The target is a Fido domain-containing protein from Enterobacterales, possibly just one domain of it.

Target sequence: MIFFLTVEQVIAIHDSQLETYGGLAGFRDIGLVEGMVARVENLHTYQNENDLYVLAASLLLSIARGHGFNDANKRTSVASAMVFLDMNGSSITPSEDFADFVVMAAQGFYDVHTVAETLKKLAD

Starting minibinder: NKKKEEERMENLFLAALQYAVYVLLWVDYYLEYKAAKEKGSEKAEEGKKSVKEFLKALKYYRKEIEELQQ

Predicted starting complex, target first:
Amino acid sequence: MIFFLTVEQVIAIHDSQLETYGGLAGFRDIGLVEGMVARVENLHTYQNENDLYVLAASLLLSIARGHGFNDANKRTSVASAMVFLDMNGSSITPSEDFADFVVMAAQGFYDVHTVAETLKKLAD
Amino acid sequence: NKKKEEERMENLFLAALQYAVYVLLWVDYYLEYKAAKEKGSEKAEEGKKSVKEFLKALKYYRKEIEELQQ
């Protein structure tokens, strides 16, 4: 069974990033946040996506690109993917390669399968 | 026992969130350390200590998550 993050859990992750780094609070559009969460679960439910790292990457890119929050979308995207993996029995440990990934993900040059392969290599 | 499983999953979420916060802080310190080292700054040695201490704290939270995953 795969555990998916709820809207409330993504909001809690986002709020933790604001508490840590500062920034503009609130939503640009809560409907977008709801859509981000639903899209990932729909990949599994309706498109038979069972690859945990593809699901994590989809969550990351949905939040990073969806602009559901006023601020901290990129940090929230990475944190949400990490939390999703931990909820499902997989973890990313800190490393130079992970730090490089975070920098590159912030630049927005990755497709979902590249992100998934990178997350899988970083998790052990 | 369903209530116990839900509580464990809530605790796992909170631990995973805390771990993710500290990992991303570690990334910030690591990138600052890397930049200082490339400039040959003497402050690079102080950053190295901070990165090492942060990794010790993260290892502790990692164990908490692993226990909750079982």

All structures here are computed, so every effect on binding is a prediction and not a measurement.

Q: The binder's V21 grazes target S16, Q17 and T20, while its V23 rests against M82, P94 and F98. What follows from V to S at position 21 with V to W at position 23?

A: The score is about level, so the start remains the working design. S21 hydrogen-bonds to target S16 and Q17, and W23 extends to A99 and V102. Contacts lost by binder Y19 and L24 may offset these gains.

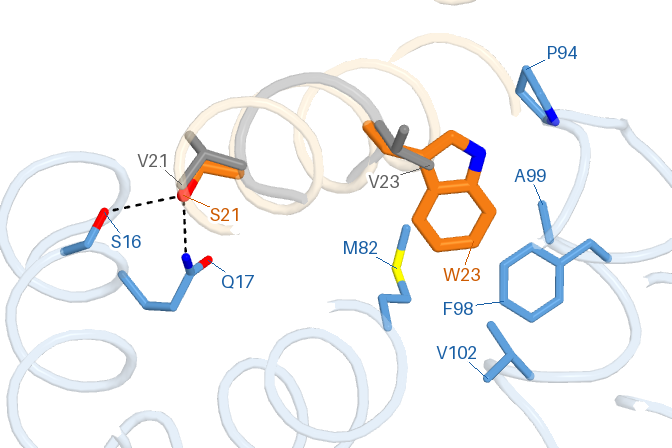
V to S at position 21 and V to W at position 23 (old side chains gray, new orange), with target S16, Q17, M82, F98 and V102 in blue. Throughout, dashed lines are the polar contacts of just the one model drawn; a bond that most other predictions lack is treated as absent in the text.

Q: Binder L25 lies against target T20 and Y21. How does L to V at position 25 fare?

A: This design is superior by the score and becomes the working design. V25 gives up that packing, and its backbone hydrogen-bonds to target Y21. A shorter side chain may let the helix settle against the tyrosine.

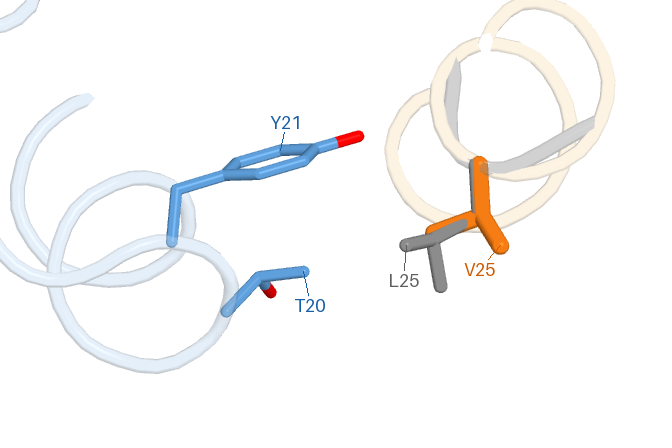
L to V at position 25, beside target T20 and Y21.

Q: Binder Y19 touches target M82 and hydrogen-bonds to the backbone of I92. What does Y to K at position 19 do?

A: The calculation disfavors it, and Y19 stays. Lysine keeps the backbone bond and adds a salt bridge to target D86, but leaves M82, while binder L24 loses target F98. The new charge pair may not repay the lost packing here.

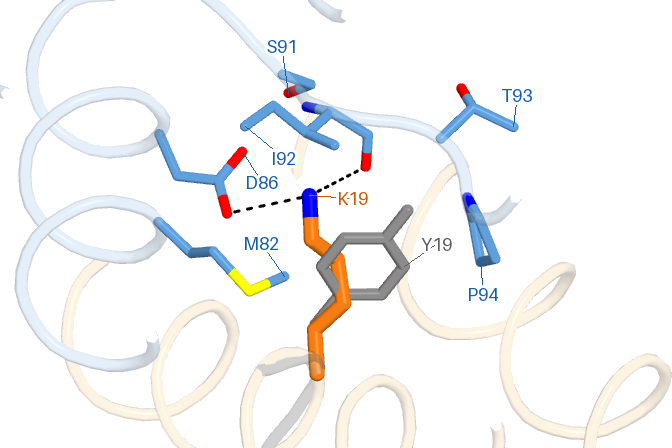
Y to K at position 19, with target M82, D86 and I92.

Q: With Y19 still meeting target M82 and I92, what about Y to P at position 19?

A: The design is far inferior by the score and is dropped. Proline loses both contacts and only brushes target D86. Lacking a backbone amide hydrogen, it probably also disturbs the first helix.

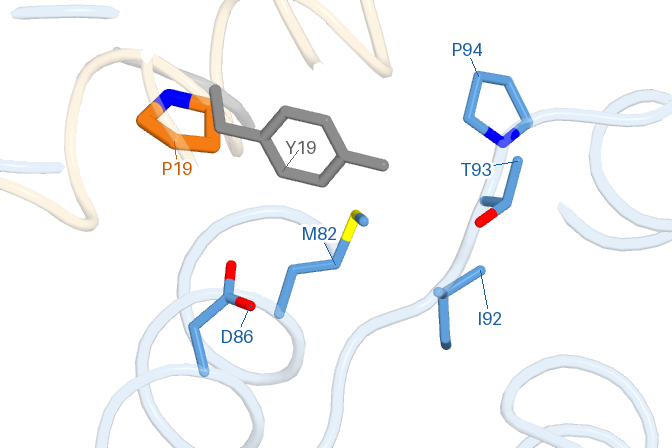
Y to P at position 19, with target M82, D86 and I92.

Q: Binder V23 sits against target M82, P94 and F98. What is the effect of V to A at position 23?

A: The calculation shows little preference, and valine is retained. Alanine still reaches target M82 and F98, though not P94, and binder L24 loses some packing. Size at position 23 appears to matter little.

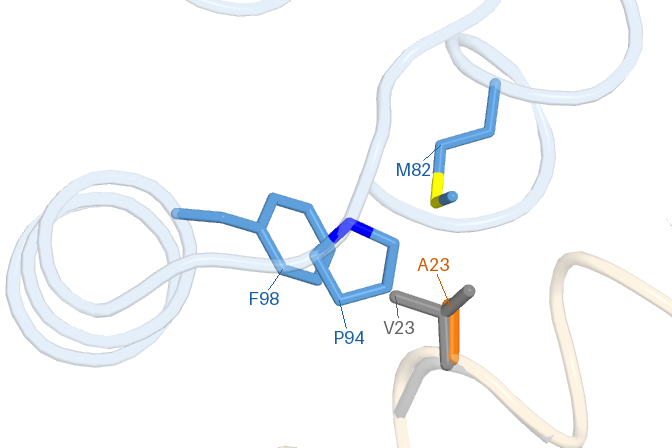
V to A at position 23, near target M82, P94 and F98.

Q: Binder L12 leans on target M87. How does L to S at position 12 compare?

A: It scores about the same and is not carried forward. Serine makes no lasting target contact, while packing shifts along the helix. The leucine's contact seems dispensable, perhaps because binder F13 also covers target M87.

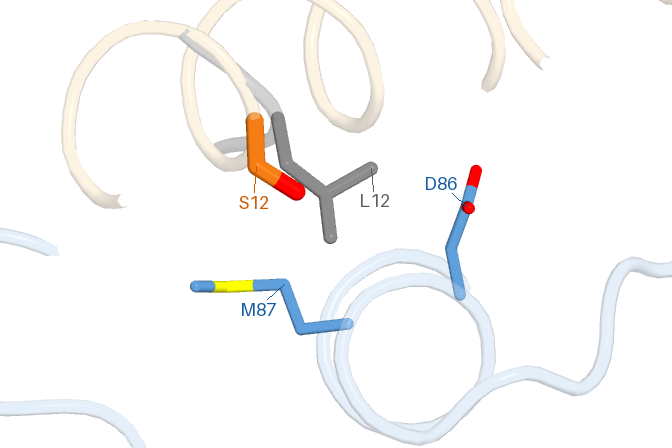
L to S at position 12, near target D86 and M87.

Q: Binder V27 contacts target F98, A99 and V102, and L58, on the binder's second helix, meets target P94. What comes of V to A at position 27 with L to V at position 58?

A: The calculation favors the pair, and both swaps enter the working design. A27 keeps target F98 and A99, V58 keeps P94, and binder L31 moves from target V103 to A99. Smaller side chains may allow a closer fit, though neither swap can be credited alone.

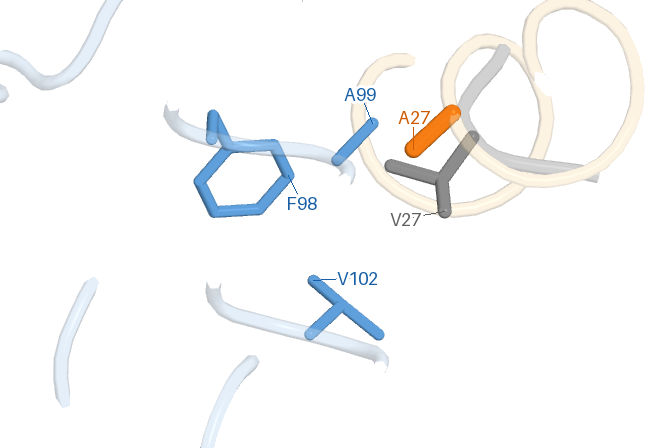
V to A at position 27, facing target F98, A99 and V102.

Q: Near the binder's end, Q69 hydrogen-bonds to the backbone of target D86. What happens with Q to L at position 69?

A: The score hardly moves, and Q69 stays. Leucine's side chain cannot make that bond and only skims target D86, M87 and G89, which suggests the bond contributes little.

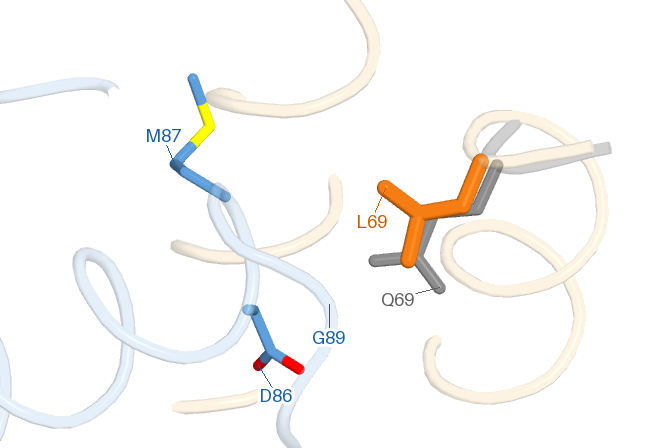
Q to L at position 69, by target D86, M87 and G89.

Q: Binder L24 nestles among target V78, A79, F98 and V102, its backbone bonded to Y21, and binder L31 touches target A99. How does L to W at position 24 with L to Y at position 31 fare?

A: Strongly disfavored by the calculation, the pair is discarded. W24 keeps the bond and touches target Y21 and V78, but loses A79, F98 and V102. Y31 finds no stable partner. The rings may be too bulky for these sites, and either swap could be responsible.

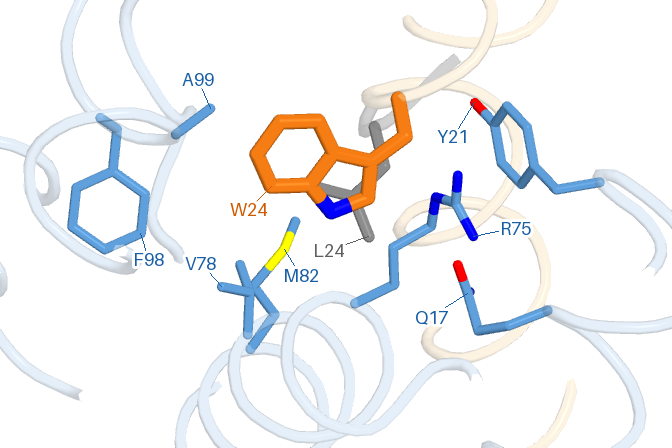
L to W at position 24, among target Y21, V78 and F98.

Q: Binder F13 spans target Q9, A12, I13, V83 and M87, and binder L55 rests on target P94. What results from F to N at position 13 with L to S at position 55?

A: By the score this design is far inferior, and it is set aside. The binder cannot be placed reliably, so its new contacts are unknown. Putting small polar groups at two hydrophobic contacts plausibly removes much of its predicted grip.

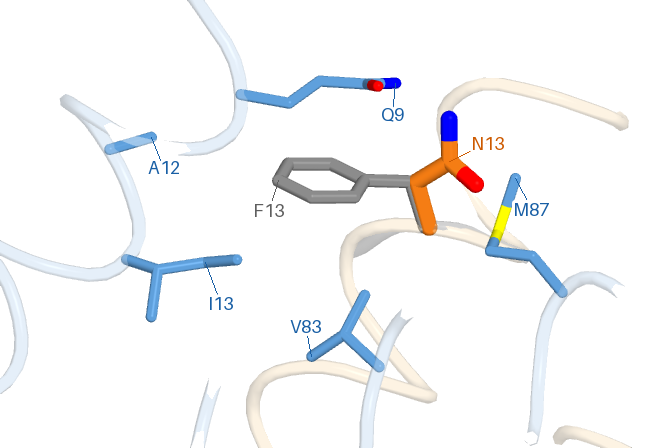
F to N at position 13, overlaid on the working design's pose, with target Q9, A12, I13, V83 and M87.

Q: Binder L17 touches target I13 and S16, and binder I65 lies against target D86. What about L to F at position 17 with I to S at position 65?

A: The calculation heavily disfavors this design, so neither swap is kept. F17 adds target A12, which binder F13 loses, and S65 hydrogen-bonds to target D86. The new ring may crowd F13, or serine may weaken the second helix; the two effects cannot be separated.

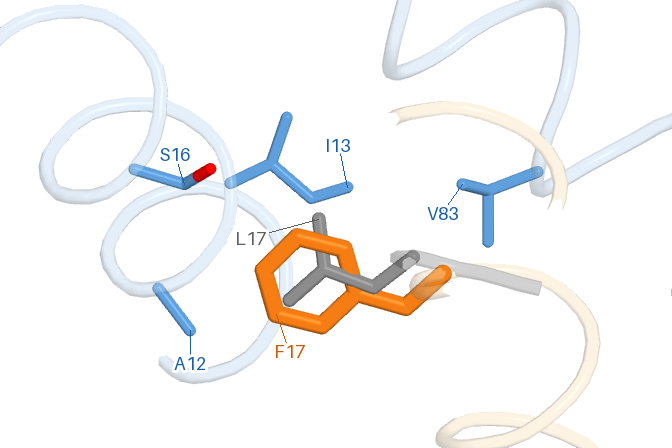
L to F at position 17, beside target A12, I13 and S16.

Q: In the working design, Y19 now lies against target I92 and bonds to its backbone, without touching M82. What does Y to K at position 19 do in this setting?

A: This time the score is roughly unchanged, and tyrosine remains. K19 bonds to the target's I92 backbone and pairs with D86 as before, but also hydrogen-bonds to S91. That extra bond, with no M82 contact to lose, may explain why the same swap is now tolerated.

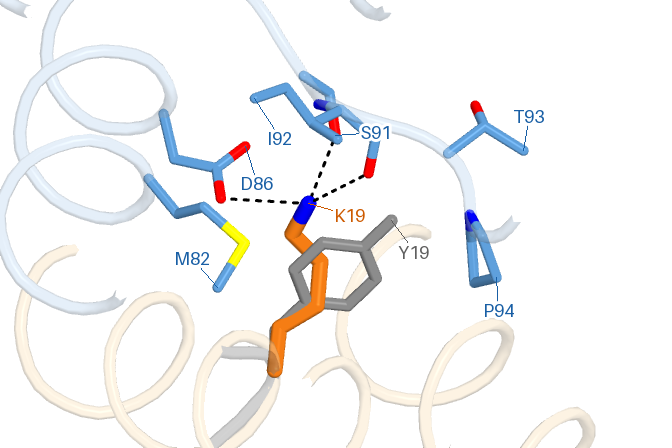
Y to K at position 19, with target D86, S91 and I92.

Q: Binder Y19 meets target I92, and the backbone of binder V25 bonds to target Y21. What if Y to K at position 19 comes with V to Q at position 25?

A: The result is a near tie, leaving the working design as it is. K19 again engages target D86, S91 and I92, while Q25 trades the Y21 bond for contact with T20. Alongside lysine, that trade appears about even.

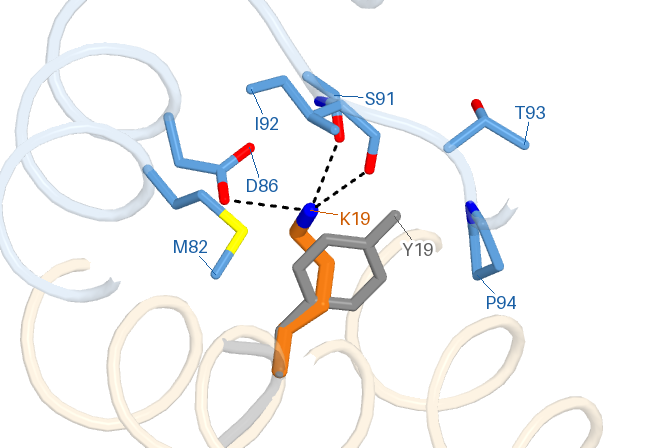
Y to K at position 19 in the paired design, with target D86, S91 and I92.

Q: Binder F13 covers target Q9, A12, I13, V83 and M87, and one turn along, binder A16 meets target V83 and D86. How does F to L at position 13 with A to L at position 16 compare?

A: It is inferior by the score and is not adopted. L13 retains only target Q9 and M87, and L16 touches D86 and M87, so neither reaches V83. Added bulk at position 16 apparently cannot replace the ring, and may itself fit poorly.

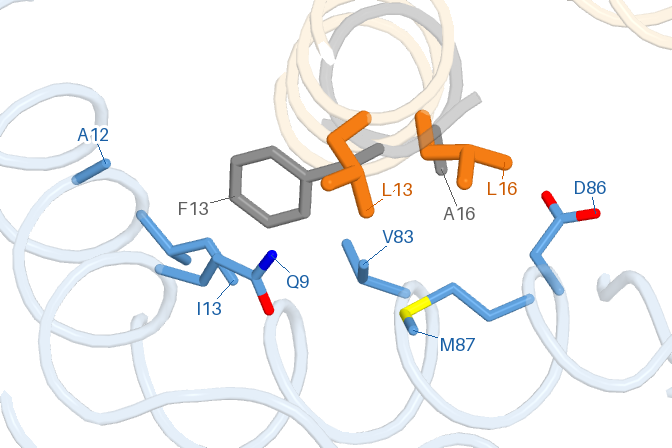
F to L at position 13 and A to L at position 16, with target Q9, V83, D86 and M87.

Q: Binder E45, on the second helix, has no persistent contact with the target. What does E to K at position 45 change?

A: Very little by the score, and glutamate is retained. Lysine also stays clear of the target, probably too far away for the charge reversal to matter.

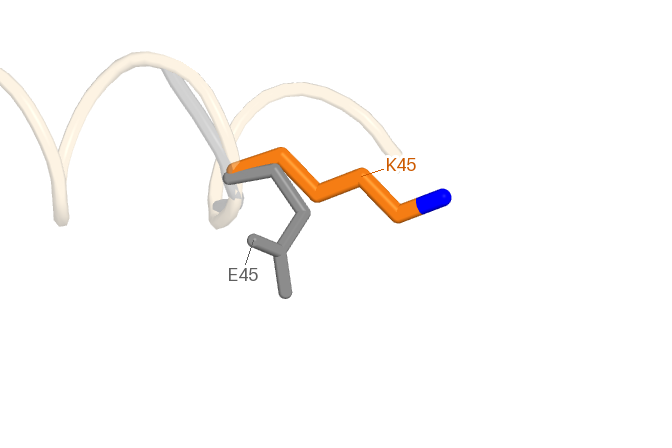
E to K at position 45, with no target residue near enough to draw.

Q: Binder F13 bridges two target helices, touching Q9, A12 and I13 on one and V83 and M87 on the other. What follows from F to R at position 13?

A: The swap is disfavored by the calculation, and F13 stays. Arginine reaches target Q9 and M87 but loses A12, I13 and V83. A flexible, charged side chain likely covers this mostly hydrophobic patch less well than a flat ring.

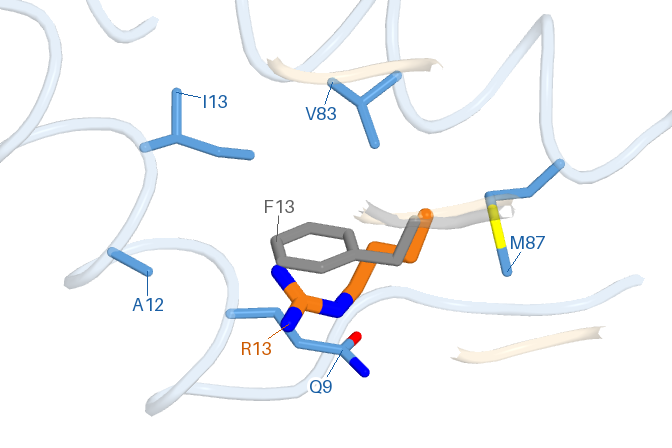
F to R at position 13, with target Q9, A12, I13, V83 and M87.

The best design overall carries L to V at position 25, V to A at position 27 and L to V at position 58. It is far superior to the start by the score, and its interface is predicted with confidence.

Final sequence: NKKKEEERMENLFLAALQYAVYVLVWADYYLEYKAAKEKGSEKAEEGKKSVKEFLKAVKYYRKEIEELQQ

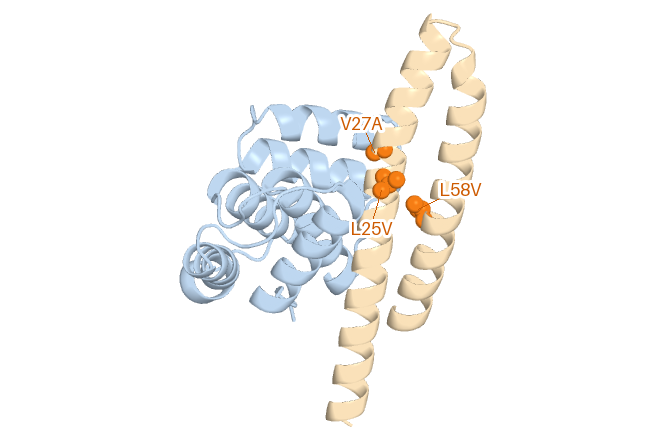
The final complex, with the target pale blue, the binder pale orange and side chains that differ from the start as orange spheres.

The predictions favor a binder whose first helix lays a closely fitted hydrophobic face on the target. They prefer phenylalanine at position 13, against target A12, I13, V83 and M87. Leucine at position 24 appears to suit target V78, A79, F98 and V102, although it was changed only in a pair. Compact side chains are favored at position 25, beside target Y21, and jointly at positions 27 and 58. Position 19 seems to need a long hydrogen-bond donor that reaches the backbone of target I92, with tyrosine more dependable than lysine. Positions 12, 23, 45 and 69 tolerate the swaps tried.

The predictions argue against proline at position 19 and against giving up the ring at position 13. Paired swaps also suggest, less certainly, avoiding extra bulk at positions 16, 17, 24 and 31, and serine in place of the hydrophobic residues at 55 and 65. Extra hydrogen bonds or salt bridges do not reliably improve predicted binding, especially when hydrophobic packing is lost in exchange.